# Minibinder variants against HmuV

The target is the hemin import ATP-binding protein HmuV.

Target sequence: MTLLSVDSLSVRLRTRPVLSDVSFSVGPRECVGLIGPNGAGKTTLLRAILGLVPHSGHSSLAALPPRDRGRAAAWMPQARDIAWPVSVETLVALGRTPHLSGLQGISAADRAHVDAALDTMGLDALRHRTATRLSGGEQAMVLIARALAQDTPLLMADEPIAGLDPANQISTMEVFAGLAKEGRAVIVSIHDLGLAARHCTRLILLGDGGIAADGPPDAVLTPDNLARIFHVSAHYAHTPQGPVFQPLEVTR

Starting binder sequence: SKEKRFVDRLLEAFIRVLQKSDLMYLLGEFDKIFKKAVKKFRAAGGNYEDEIVAEAEKAMEKLAKKYQ

The predicted pose of the binder on its target:
């Protein structure tokens, strides 16, 4: 079963190509790390897949009517702050909007999804707090909970752990890996290659205007790819506690 | 407070547009419109709330039409 298919997708900024001939598919139980240097087109790809950026080629999500698209995928753009001075639970409940029917408002089932999302992200104690008064890390957890409350087969996130402390980075990646183990799919853009190696089932490396590599972390995070695309050498080793990755030197 | 009433009006407009359009995947884009409207309200010293709310609602509706 395919949850996302992308076929020959290309994107231009005016006349300048950003992405050329990108093709891949994502099925259930995949936690896909989208990696690559800044400017490689990670954000552009995710947005094009959702129909937010003009593109040629095909995205199975962009081809869906908006209602069906909102039920097929949750989208987390790169967020800095919450601008909504409302309670945490009100903000998370916005994730239930595609499931509301007409005049009924929040059902018992909707409240259950909100409660589960708050619990998963460790936000129960904060649920009545005004969201704008939370720390940046807590606000990031709230936005993830809002996406979880949407309850979609696919979750797509643009740099969702950027700026979080190590505990929240690890906990968040464990949530994403857990969604995949439960049968869903996740596509997450990540700069931390170590966390990507530890938690993702698959990595897609963007470089040279397209997909440079696609496969399990060991097949993608090779010395050649690191040197050619990231211009670094690294320590990448498997330990009893999992893979360890550390960039070492700039290569030229 | 004056800002709290303004925020409640923005939230009502946002939910109305979101429910009508079924565009949950655009939440991040609507967040930007919300942020801009709050910034304008504060810069105006808490004046022109009717105009700023109307402008924000039009922006949300335009975005919703673009992706329908």

All structures and binding outcomes here are computed predictions, not measurements.

Variant 1. D to G at position 22 changes a binder loop residue that rests against target R67. With this change, the binder likely ranks above the starting design, and G22 is carried forward. Glycine only grazes target P66 and R67, but the backbone of binder Q19 gains a hydrogen bond to R67. A more flexible loop may settle better here.

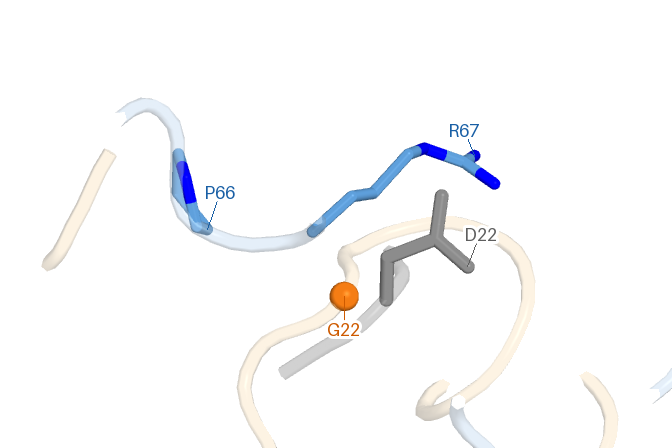
D to G at position 22 near target P66 and R67, with the old side chain gray, the new residue orange and target residues blue. Only one of the repeated predictions is pictured each time, with dashes for its possible hydrogen bonds; the text goes by what most predictions agree on, which may be fewer bonds.

Variant 2. F to M at position 14 replaces a first-helix ring that lies against target W84. Under this change, predicted binding is better, and M14 is kept. Methionine reaches both target W84 and L94, and binder L10 now meets W84 too. A flexible chain probably fits this hydrophobic patch better than a rigid ring.

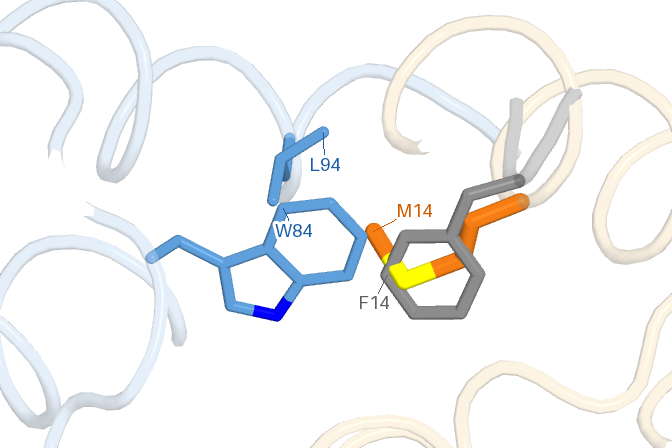
F to M at position 14, with target W84 and L94.

Variant 3. V to A at position 7 shortens a first-helix side chain touching target P85. Binding is expected to decrease relative to the best design so far, so V7 stays. Alanine still touches P85, but binder L10 loses target W84. Valine's extra bulk may support the packing nearby.

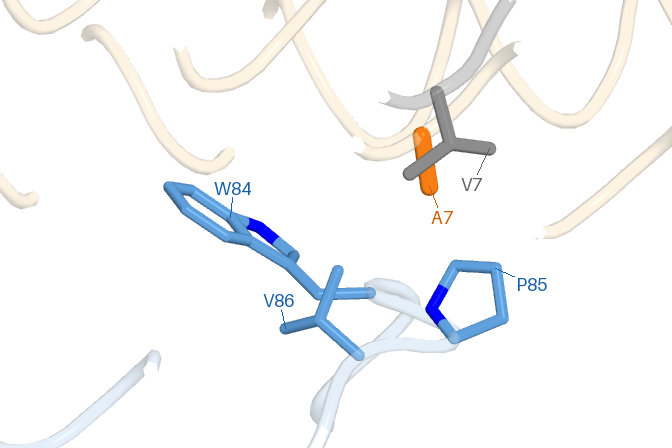
V to A at position 7, with target W84, P85 and V86.

Variant 4. D to N at position 31 neutralizes a second-helix residue that contacts target A83 and hydrogen-bonds to W84. Grafting it onto the best design so far loosens the modelled grip, and D31 remains. Asparagine retains those contacts and adds hydrogen bonds to target D81 and A83, while binder L10 loses W84. The negative charge may matter more than the added bonds.

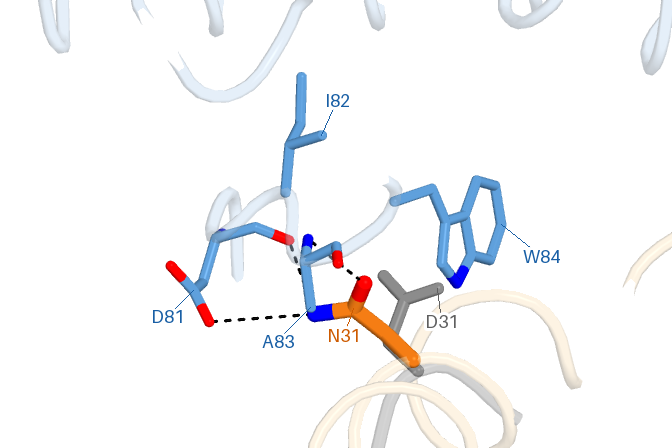
D to N at position 31, with target D81, A83 and W84.

Variant 5. Y to Q at position 25 removes a second-helix ring that contacts target L50, L52, R69 and W75 and hydrogen-bonds to the R69 and A73 backbones. The binder is predicted to be about as sticky as before, and Y25 stays. Glutamine touches target L52 and W75 and bonds to the L50 backbone, suggesting that the ring is dispensable.

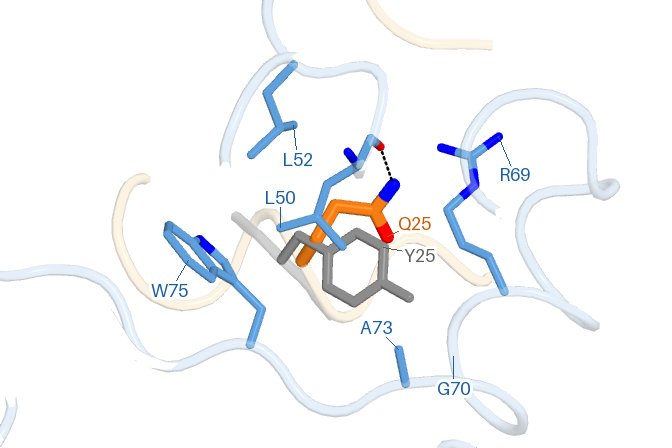
Y to Q at position 25, with target L50, L52, R69 and W75.

Variant 6. M to Y at position 24 alters a second-helix residue lying against target T97 and P98. With tyrosine, the binder likely ranks far below the best design so far, which keeps M24. The ring touches the same pair, but binder L10 and I15 lose target W84 and L94, respectively. Its bulk may disturb how the first helix sits.

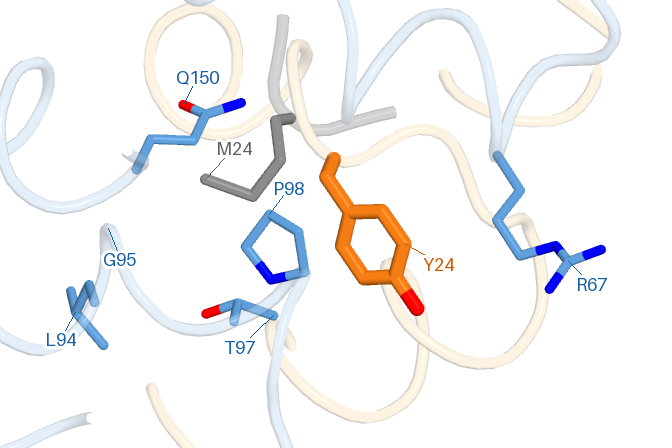
M to Y at position 24, with target L94, T97 and P98.

Variant 7. M to D at position 24 puts a short acid where methionine meets target T97 and P98. Computed binding is far worse, and the change is dropped. Aspartate keeps both neighbors, but binder L10 and I15 again lose their hydrophobic contacts. Shielding a charge from water here is probably costly.

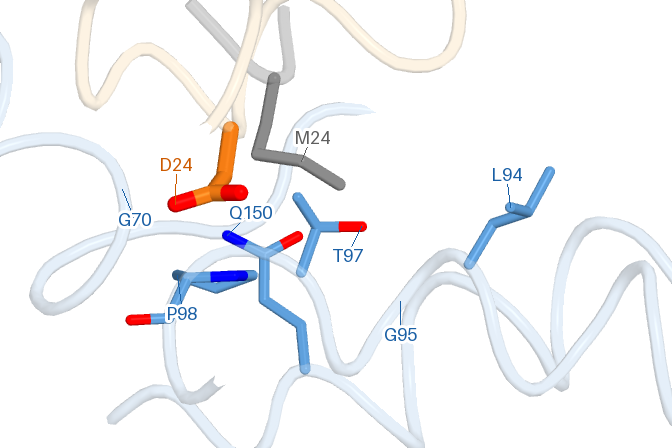
M to D at position 24, with target G95, T97 and P98.

Variant 8. Q to E at position 19 adds charge to a first-helix residue whose backbone hydrogen-bonds to target R67. Binding is expected to stay roughly level, and Q19 is retained. Glutamate preserves the bond and also touches target L100. A bond made through the backbone plausibly tolerates this similarly sized side chain.

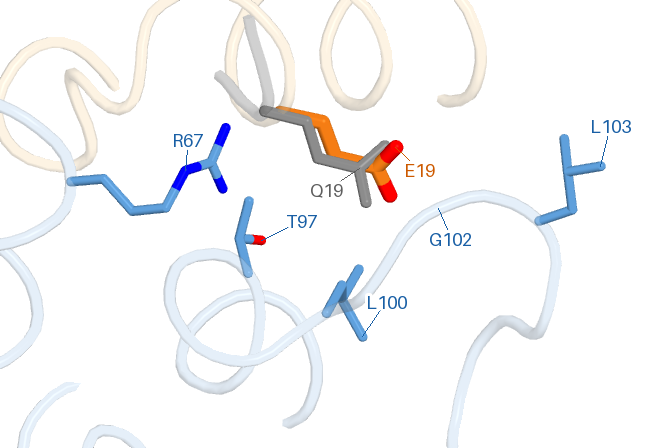
Q to E at position 19, with target R67 and L100.

Variant 9. M to K at position 14 replaces the methionine against target W84 and L94. This greatly loosens the predicted grip, so M14 stays. Lysine touches W84 but loses L94. Although it is also long and flexible, its charged tip probably suits the hydrophobic patch poorly.

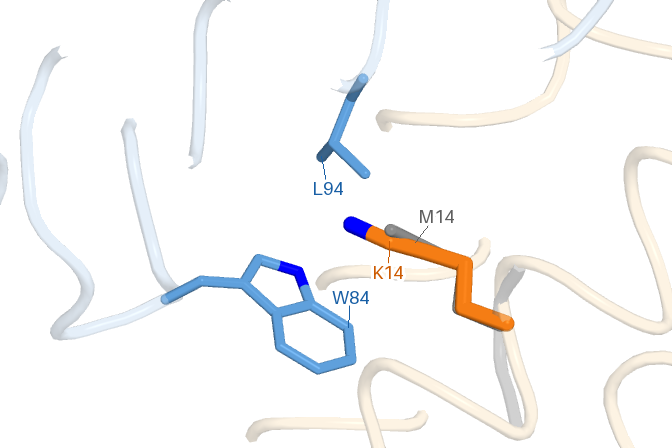
M to K at position 14, with target W84 and L94.

Variant 10. G to N at position 22 adds a side chain where the loop only brushes target P66 and R67. The change is predicted to make the binder less sticky, and G22 remains. Asparagine contacts target R67 and P98 and hydrogen-bonds to the R67 backbone. Since aspartate also trails glycine, loop freedom may outweigh direct contact here.

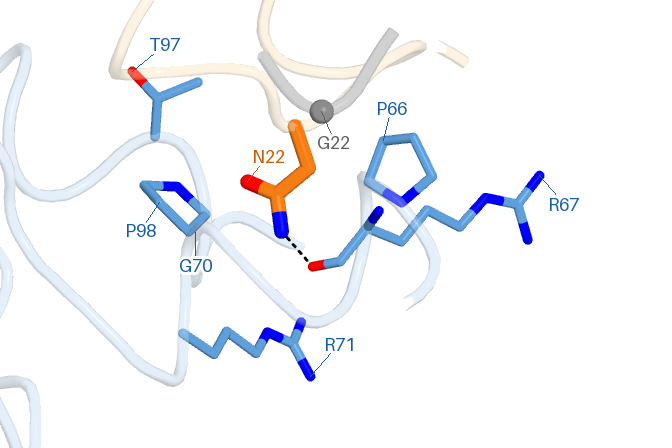
G to N at position 22, with target P66, R67 and P98.

Variant 11. Q to Y at position 19 puts a ring on the residue whose backbone bonds to target R67. With it, the binder likely ranks below the best design so far, so Q19 stays. Tyrosine keeps that bond, reaches target L100, G102 and L103, and hydrogen-bonds to the G102 backbone. These added contacts do not explain the decline.

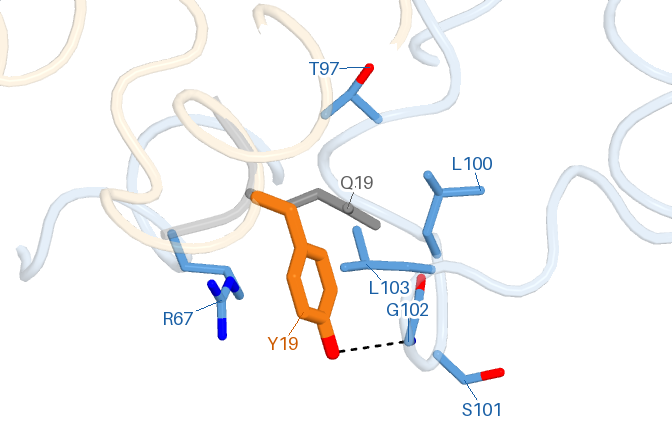
Q to Y at position 19, with target R67, L100, G102 and L103.

Variant 12. Y to E at position 25 substitutes an acid for the ring among target L50, L52, R69 and W75. Under this change, predicted binding is better, and E25 is carried forward. Glutamate keeps these neighbors and trades tyrosine's hydrogen bonds to the target backbone for a salt bridge with R69. Because similarly shaped, neutral glutamine only matches tyrosine, charge is the likely benefit.

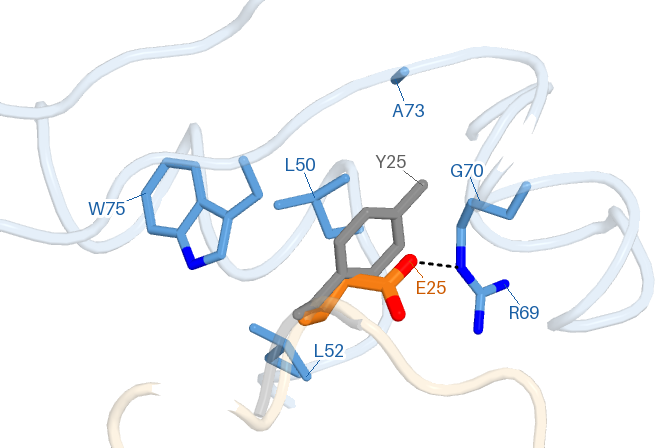
Y to E at position 25, with target L50, L52, R69 and W75.

Variant 13. M to N at position 24 replaces a methionine that now touches target G95, T97 and P98. Binding is expected to decrease, and M24 is kept. Asparagine hydrogen-bonds to target T97 and Q150 and touches P98, but binder L10, E25 and D31 each lose some packing. As with tyrosine and aspartate, the site seems to prefer methionine's pliable, nonpolar chain.

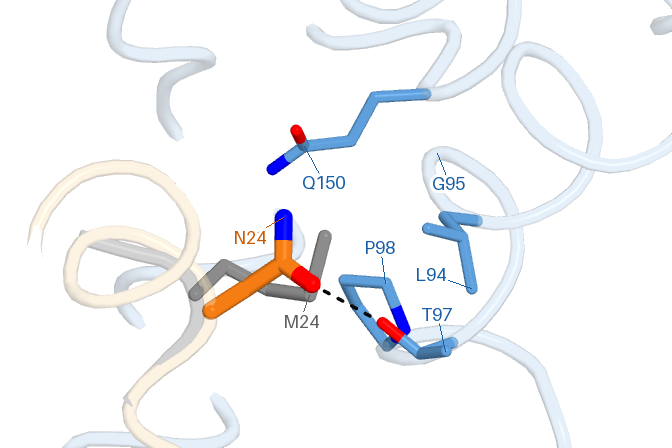
M to N at position 24, with target G95, T97, P98 and Q150.

Variant 14. L to F at position 18 enlarges a first-helix residue that scarcely reaches target T97. Grafting it onto the best design so far sharply weakens the modelled grip, so L18 stays. Phenylalanine rests against T97, while binder L10 loses target W84 and binder D31 shifts its packing from target A83 to W84. The ring may push the interface out of position.

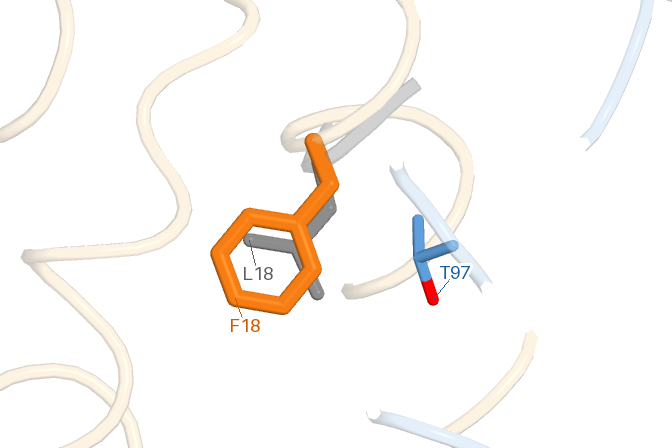
L to F at position 18, with target T97.

Variant 15. L to P at position 26 changes a second-helix residue in light contact with target L52. The binder is predicted to become far less sticky, and L26 remains. Proline makes no lasting target contact, and binder L11 loses target L94. Lacking a backbone amide hydrogen, proline may distort the helix that carries binder M24, E25 and D31.

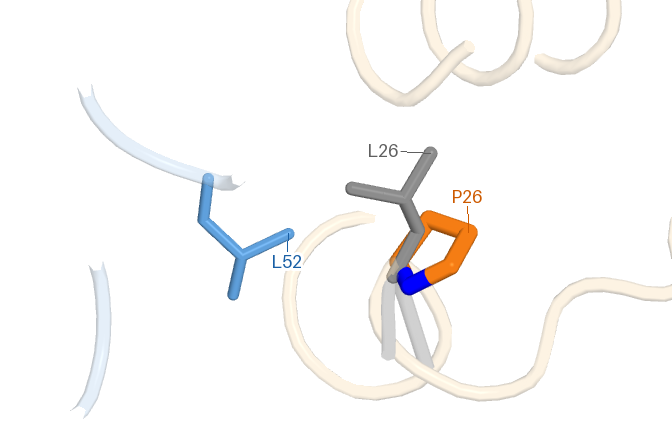
L to P at position 26, with target L52.

The best design overall is variant 12, which combines D to G at position 22, F to M at position 14 and Y to E at position 25. Its predicted binding is far better than that of the starting design, and its interface is modelled with confidence.

Final binder sequence: SKEKRFVDRLLEAMIRVLQKSGLMELLGEFDKIFKKAVKKFRAAGGNYEDEIVAEAEKAMEKLAKKYQ

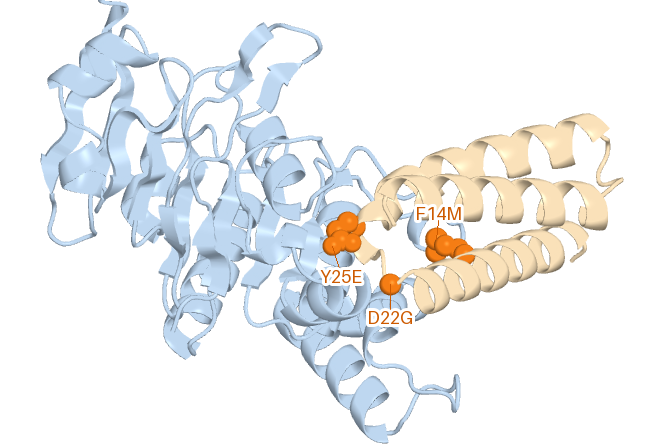
The final complex, with the target pale blue, the binder pale orange and side chains that differ from the start as orange spheres.

The predictions favor a binder that covers target W84, P85 and L94 with hydrophobic side chains, supplied by binder V7, L10, L11, M14, I15 and F34. Valine is preferred to alanine at position 7. Methionine is the best residue tried both at position 14 and at position 24, which lies against target G95, T97 and P98. Around this core, the predictions favor glycine in the loop at 22, glutamate at 25 to pair with target R69, and aspartate at 31 to hydrogen-bond with target W84.

They argue against charges or aromatic rings at binder positions 14 and 24, rings at 18 and 19, asparagine at 22, 24 or 31, and proline at 26. Extra contacts alone are a poor guide, since several variants add hydrogen bonds yet are predicted to bind less well.